The target was a bacterial DUF488 domain-containing protein.

Target sequence: MDIKIRRAYDCVTSSDGYRVLVDRIWPRGLSKKELRIDCWMKDLAPSTPLRKWYGHDPKKWKQFKKRYFGELADHPDLIDELIALGQKSVITLVFAAKDQEHSNAAALRDYLIQNPA

Starting minibinder: RHEINVRAYDFAAMDDTEFLELASELLHGPRASLVSPDGAFYLLEAAFAEGFSDETAEHAFGLVSGHFRDFNLPEDEREAERLHAELRRERHQ

Backbone model:
């Protein structure tokens, strides 16, 4: 399975394949046509309390991933859907955060790599 | 077919994050076509009236503008720009 992550504000490329938005809050100022996503899986985004607690603080990254992986385990149907799509094409996880390396998309990609179909 | 009653939400009871999550779902989620232009304008007005931060209010304007672009409503998008300018002036008096 080939999984990429890409900021919502970066250029879309043909190699992005199936593009999935994984934030609960829609990216500021972008229409769906401009964002070019194929699906919005907002329920795979971190819960609102977890997002507020994390605040994109890199010092909290390891604990954030631990808590977020616990939340992802509660959505096996959505995870299975992403895995099934990944058998057919590249998947690009789209997110708005400025810090790509400590983003929810980076954590979700890590989760998917650790639990291959 | 029923339009979503945007006026039924208690925006004053929400914090900035809750408001933006709801606005995102309403304007860009699977039922976005059920939000009338009047509903979208009401949401924009609420963003500036209900004590949300400047950052939140500007984000909400972006959500509304993107919604109008997606539904090919350029006259409503232009009206949203005019309303946005007016609301910003009132907030910063």

All structures and binding effects here are a prediction model's plausible guesses, and none was measured.

The first variant was Asp70Ala, in binder helix 3, where the aspartate lay against target Ser31 and Lys32 and hydrogen-bonded to the backbone of Lys32 and Lys33. It ranked worse than the start. Alanine only grazed that segment, probably because a methyl group cannot replace a carboxylate's hydrogen bonds.

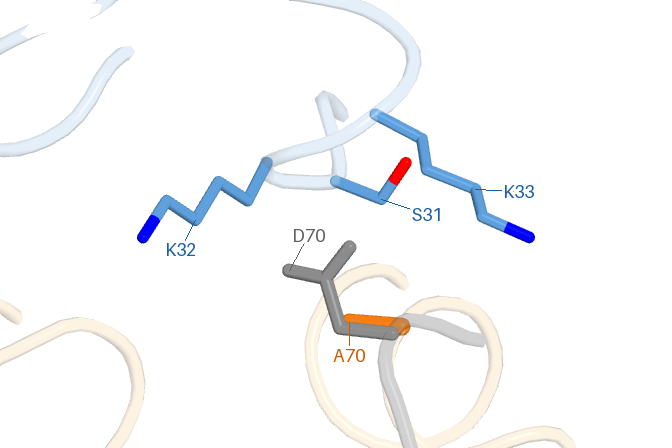
Asp70Ala, with the old side chain gray, the new one orange, and target Ser31, Lys32 and Lys33 blue. Here and below, any dashes link polar atoms that lie close in one sampled model; the discussion ignores those that don't recur across predictions.

Glu25Arg/Gly29Ile changed a helix 1 glutamate resting on target Lys42 and a loop glycine that brushed target Trp40. The pair ranked far worse. The binder could not be placed reliably, so charge repulsion and a crowded loop were only possible explanations.

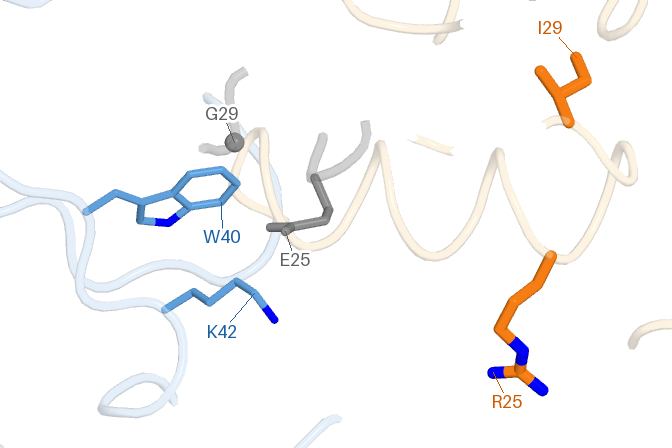
Glu25Arg/Gly29Ile laid onto the earlier pose, beside target Trp40 and Lys42.

Gly29Tyr altered only that glycine near target Trp40, and was predicted to be severely damaging. Again no dependable pose emerged, suggesting that the binder's loop needed glycine's small size or backbone freedom.

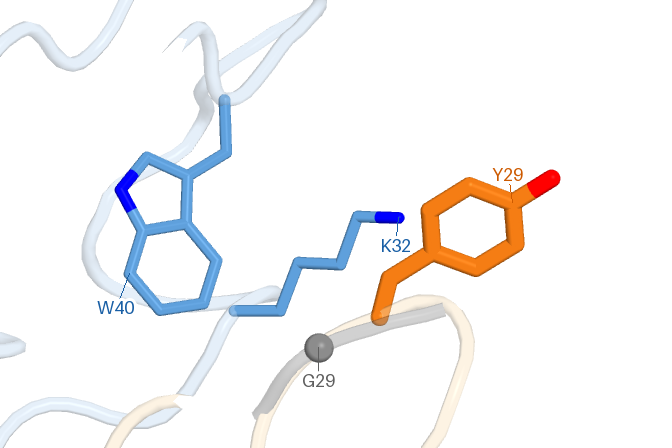
Gly29Tyr laid onto the earlier pose, with target Lys32 and Trp40.

Glu58Asp shortened a helix 3 acid in marginal contact with target Arg28. This ranked better and became the current lead. Aspartate made equally little contact in this model, leaving the gain unexplained.

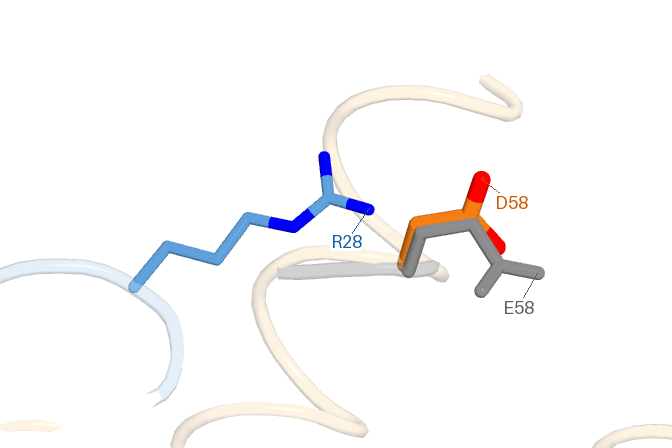
Glu58Asp beside target Arg28.

Glu18Asp/Asn72Asp changed a helix 1 residue and a loop residue, neither in steady contact with the target in the current lead. The pair was predicted to be advantageous, and both were kept. Asp18 formed a salt bridge with target Lys52, while Asp72 had no stable partner. The bridge may have helped, but neither mutation was tried alone.

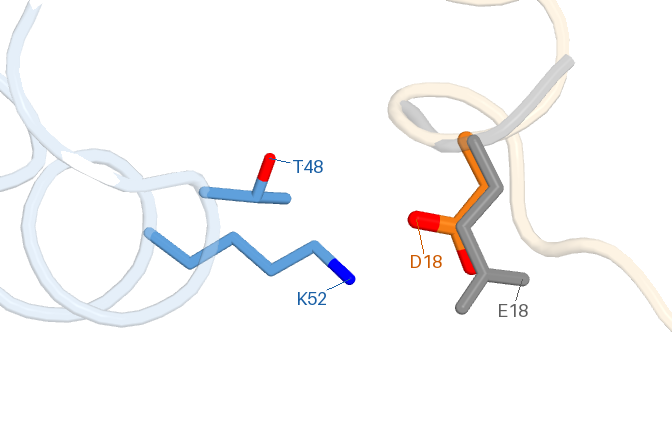
Glu18Asp with target Thr48 and Lys52.

His59Met replaced a helix 3 histidine that lay against target Arg28 and hydrogen-bonded to the backbone of Trp26 and Arg28. It ranked far worse than the current lead. Methionine still touched Arg28 but made neither hydrogen bond, the likely cause of the drop. A salt bridge that binder Asp58 had by then formed with target Arg28 also disappeared.

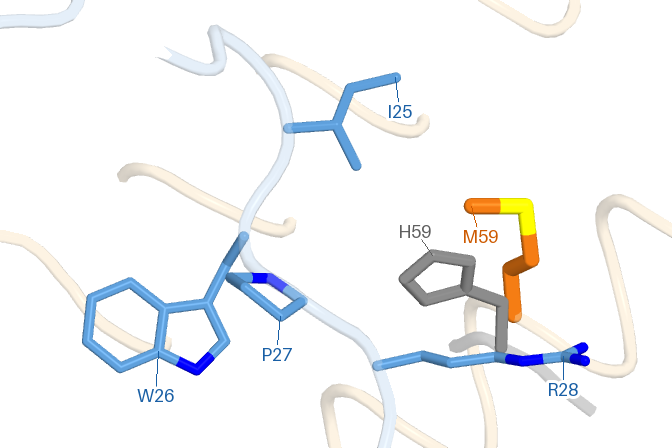
His59Met with target Ile25, Trp26, Pro27 and Arg28.

One turn along, Leu63Tyr enlarged a leucine nestled against target Trp26. The predicted damage was large. Tyrosine kept that contact and added a hydrogen bond to the tryptophan's backbone, but binder His59 lost its own bond there. Binder Leu20 also left target Ile25 and the Asp58 bridge broke, so the bulky ring probably shifted the surrounding interface.

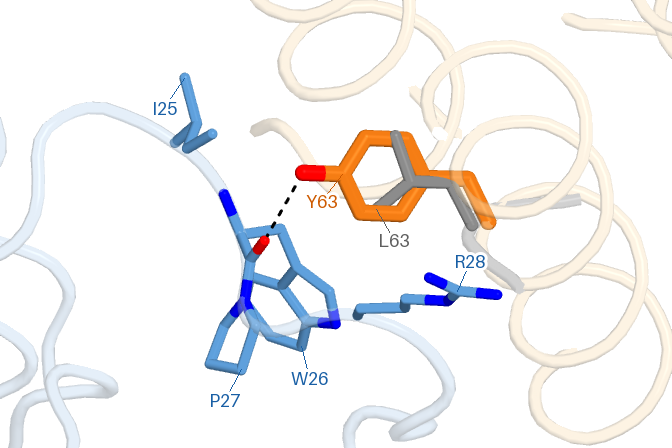
Leu63Tyr with target Ile25, Trp26, Pro27 and Arg28.

Glu55Pro, at a helix 3 position that scarcely reached target Arg28, ranked worse. Proline was just as peripheral, but binder Asp58 lost its bridge to that arginine. Proline's rigid backbone may have disturbed this part of the helix.

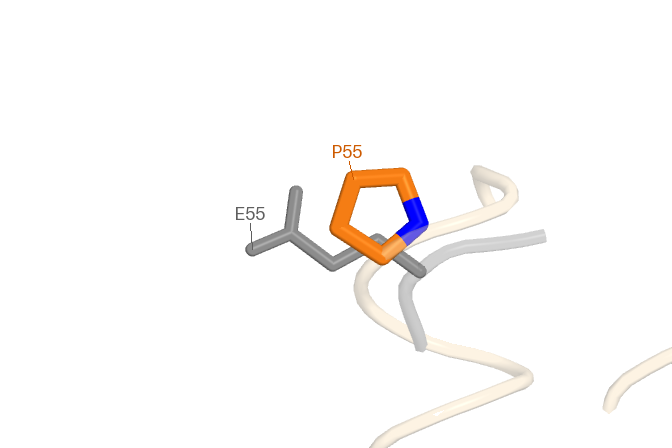
Glu55Pro, with no target residue close enough to be drawn.

Asp70Ala was then tried on the current lead, again removing the aspartate bonded to the backbone of target Lys32 and Lys33. This time it ranked far worse. Alanine made only glancing contacts, and the binder's Asp58 bridge was lost too. The two lysines begin a short target helix, where free backbone NH groups would be expected to welcome a carboxylate.

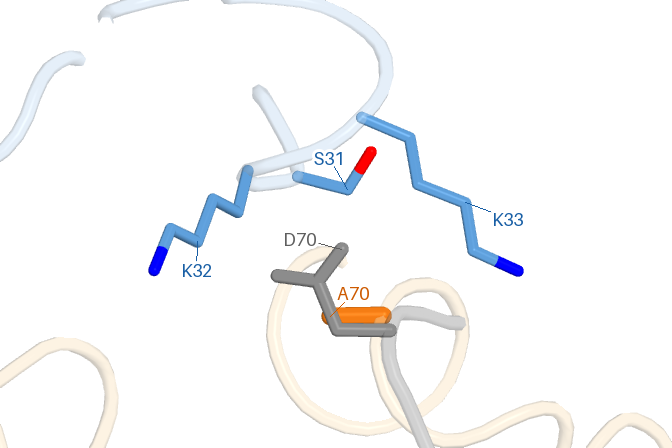
Asp70Ala beside target Ser31, Lys32 and Lys33.

Glu21His replaced a helix 1 glutamate that fitted against target Arg24, Ile25 and Thr48 and hydrogen-bonded to the threonine. It was predicted to be highly damaging. There was no trustworthy pose to inspect, but a ring plausibly could not match glutamate's flexible reach and polar tip.

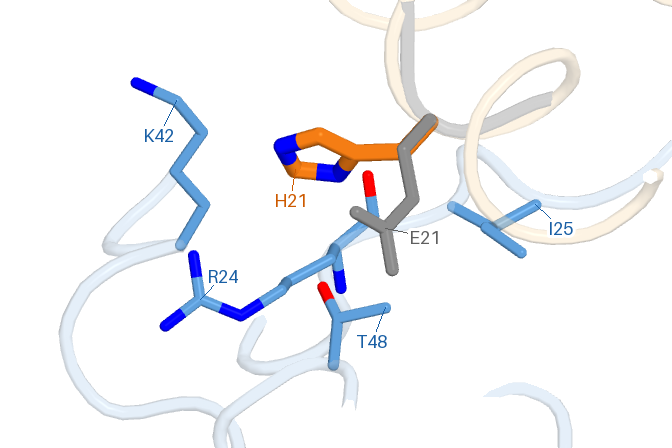
Glu21His laid onto the earlier pose, with target Arg24, Ile25, Lys42 and Thr48.

Arg69Lys changed a helix 3 arginine that paired with target Glu34 and hydrogen-bonded to the backbone of target Gly29. The variant ranked worse. Lysine preserved the salt bridge and touched target Ser31 but lost the backbone bond, suggesting that arginine's branched head served two partners where a single amine could not.

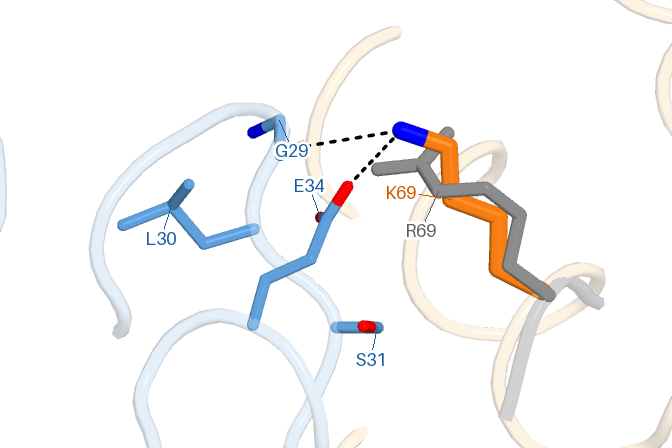
Arg69Lys with target Gly29, Leu30, Ser31 and Glu34.

Glu21Met/Leu63Val altered both the glutamate bonded to target Thr48 and the leucine on target Trp26. Together they were predicted to be damaging. Methionine stayed against target Arg24 and Ile25 but let go of Thr48, valine hardly reached Trp26, and the binder's Asp58 bridge vanished. Either mutation could have been responsible.

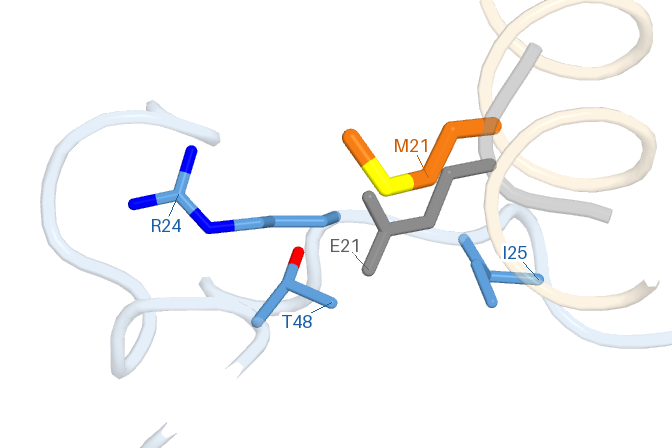
Glu21Met with target Arg24, Ile25 and Thr48.

Asp70Tyr put an aromatic ring in place of the aspartate holding the backbone of target Lys32 and Lys33. It ranked worse than the current lead. Tyrosine leaned on both lysines without those hydrogen bonds, so packing apparently could not substitute for them.

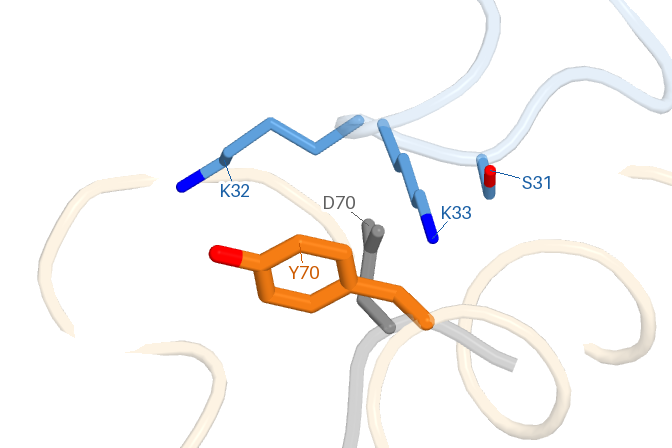
Asp70Tyr with target Ser31, Lys32 and Lys33.

Thr17Gln lengthened a helix 1 residue resting against target Lys52. It was predicted to be tolerated, ranking about the same, and was not carried forward. Glutamine kept the contact and added a hydrogen bond to target Arg51, whose value was perhaps offset by the cost of ordering a longer side chain.

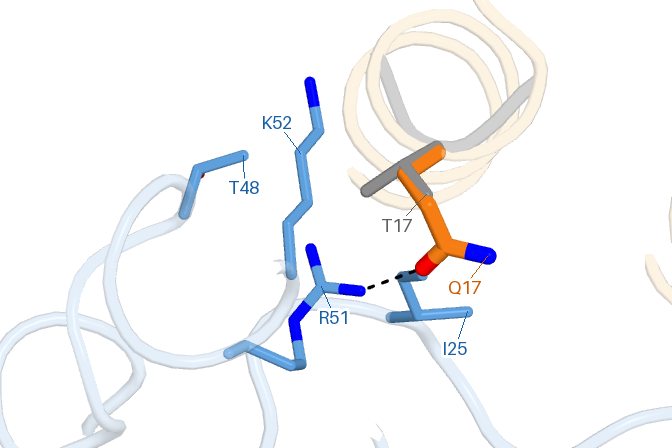
Thr17Gln with target Ile25, Thr48, Arg51 and Lys52.

Asp15Ile/Asp70Ala removed two binder acids, one in a loop and paired with target Lys52, the other bonded to the backbone of target Lys32 and Lys33. This combination ranked far worse. Isoleucine touched Lys52 without a charge to offer, alanine skimmed its site, and the binder's Asp58 bridge was lost. Asp70Ala alone had already ranked far worse, so the isoleucine's share was unclear.

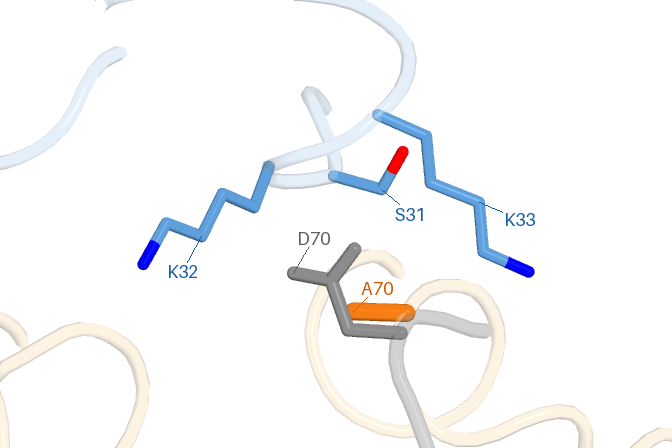
Asp70Ala with target Ser31, Lys32 and Lys33.

Glu21Trp/Glu25Pro replaced the helix 1 glutamates that hydrogen-bonded to target Thr48 and formed a salt bridge with target Lys42, respectively. The prediction was severe damage, and no reliable placement was found. An oversized ring, a proline within the helix and the loss of two negative charges could each have contributed.

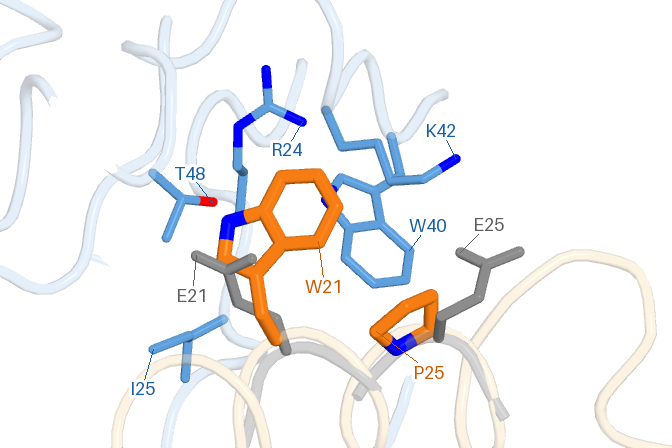
Glu21Trp/Glu25Pro laid onto the earlier pose, with target Arg24, Ile25, Trp40, Lys42 and Thr48.

Asp15Phe changed only the loop aspartate paired with target Lys52, and it ranked worse. Phenylalanine made little contact with the lysine. Binder Glu21 gained a salt bridge to target Arg51, but that seemingly did not repay the lost charge pair.

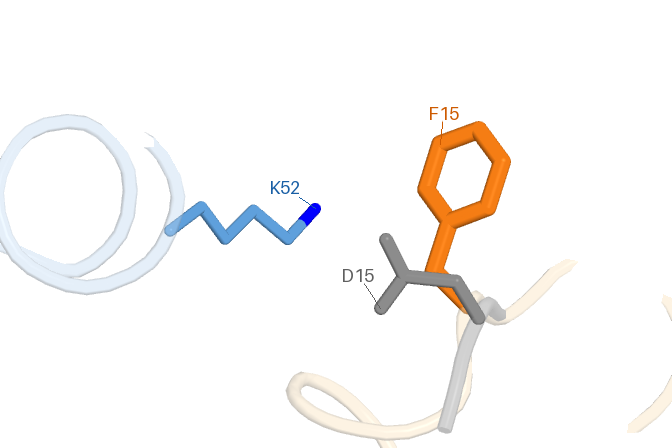
Asp15Phe beside target Lys52.

Glu25Gln neutralized the binder's salt-bridge partner for target Lys42. This was predicted to be damaging. Glutamine lay against target Trp40 and Lys42, and since it is nearly the same shape as glutamate, the missing charge was the likeliest reason.

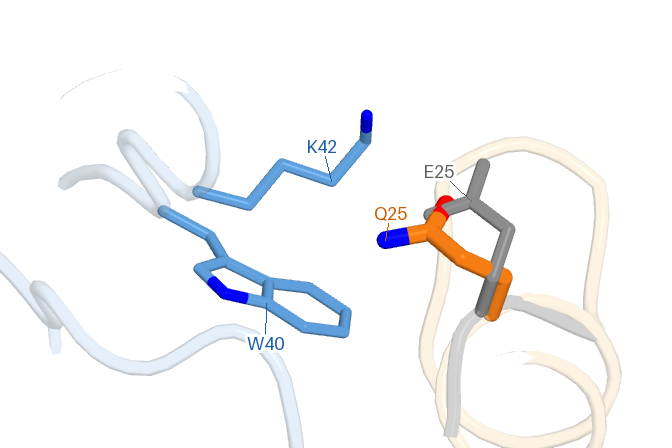
Glu25Gln with target Trp40 and Lys42.

His28Phe swapped the helix 1 ring that sat against target Trp26. It ranked better and was kept. Phenylalanine held on to Trp26, added contact with target Ser31, and hydrogen-bonded through its own backbone to target Lys32. A larger, nonpolar ring probably suited the tryptophan's surface better.

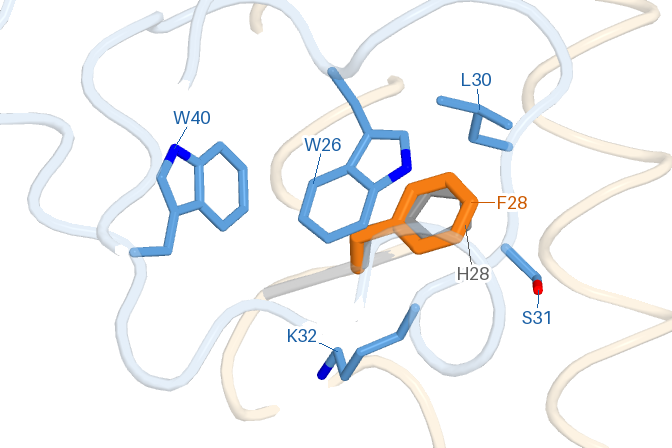
His28Phe with target Trp26, Leu30, Ser31, Lys32 and Trp40.

The best design overall carried Glu18Asp/His28Phe/Glu58Asp/Asn72Asp and ranked far better than the start. In its confidently predicted interface, binder Asp18, Asp58 and Asp72 formed salt bridges with target Lys52, Arg28 and Lys33, respectively, although the latter two bridges were absent when those mutations first appeared.

Final sequence: RHEINVRAYDFAAMDDTDFLELASELLFGPRASLVSPDGAFYLLEAAFAEGFSDETADHAFGLVSGHFRDFDLPEDEREAERLHAELRRERHQ

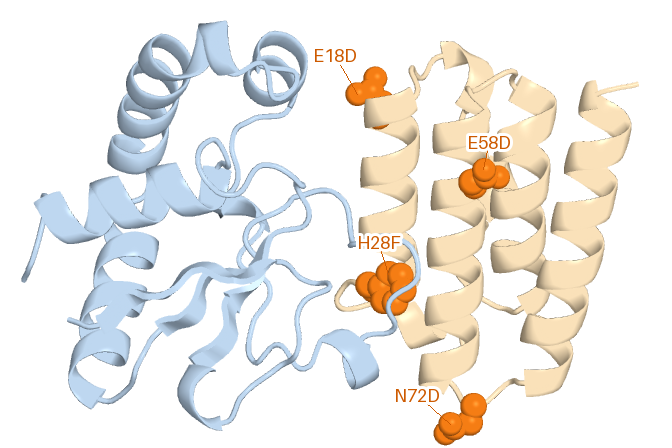
The final complex, with the target pale blue, the binder pale orange, and side chains that differ from the start as orange spheres.

For this target, the predictions favored a closely fitted nonpolar patch on the loop carrying Ile25 and Trp26, supplied by binder Leu20, Phe28 and Leu63. They also favored side chains that hydrogen-bonded to the target's backbone, especially histidine at binder position 59, arginine at 69 and aspartate at 70. Binder Ser24 made such a bond too, but was never varied. Around these, acids suited the target's lysine- and arginine-rich surface: binder Asp15 and Asp18 facing Lys52, Glu25 facing Lys42, Asp58 facing Arg28 and Asp72 facing Lys33, with Glu21 reaching target Thr48.

The predictions argued against trading those hydrogen bonds or charge pairs for packing alone, putting tyrosine at binder position 63, adding bulk at binder Gly29, or introducing proline into the contacting helices.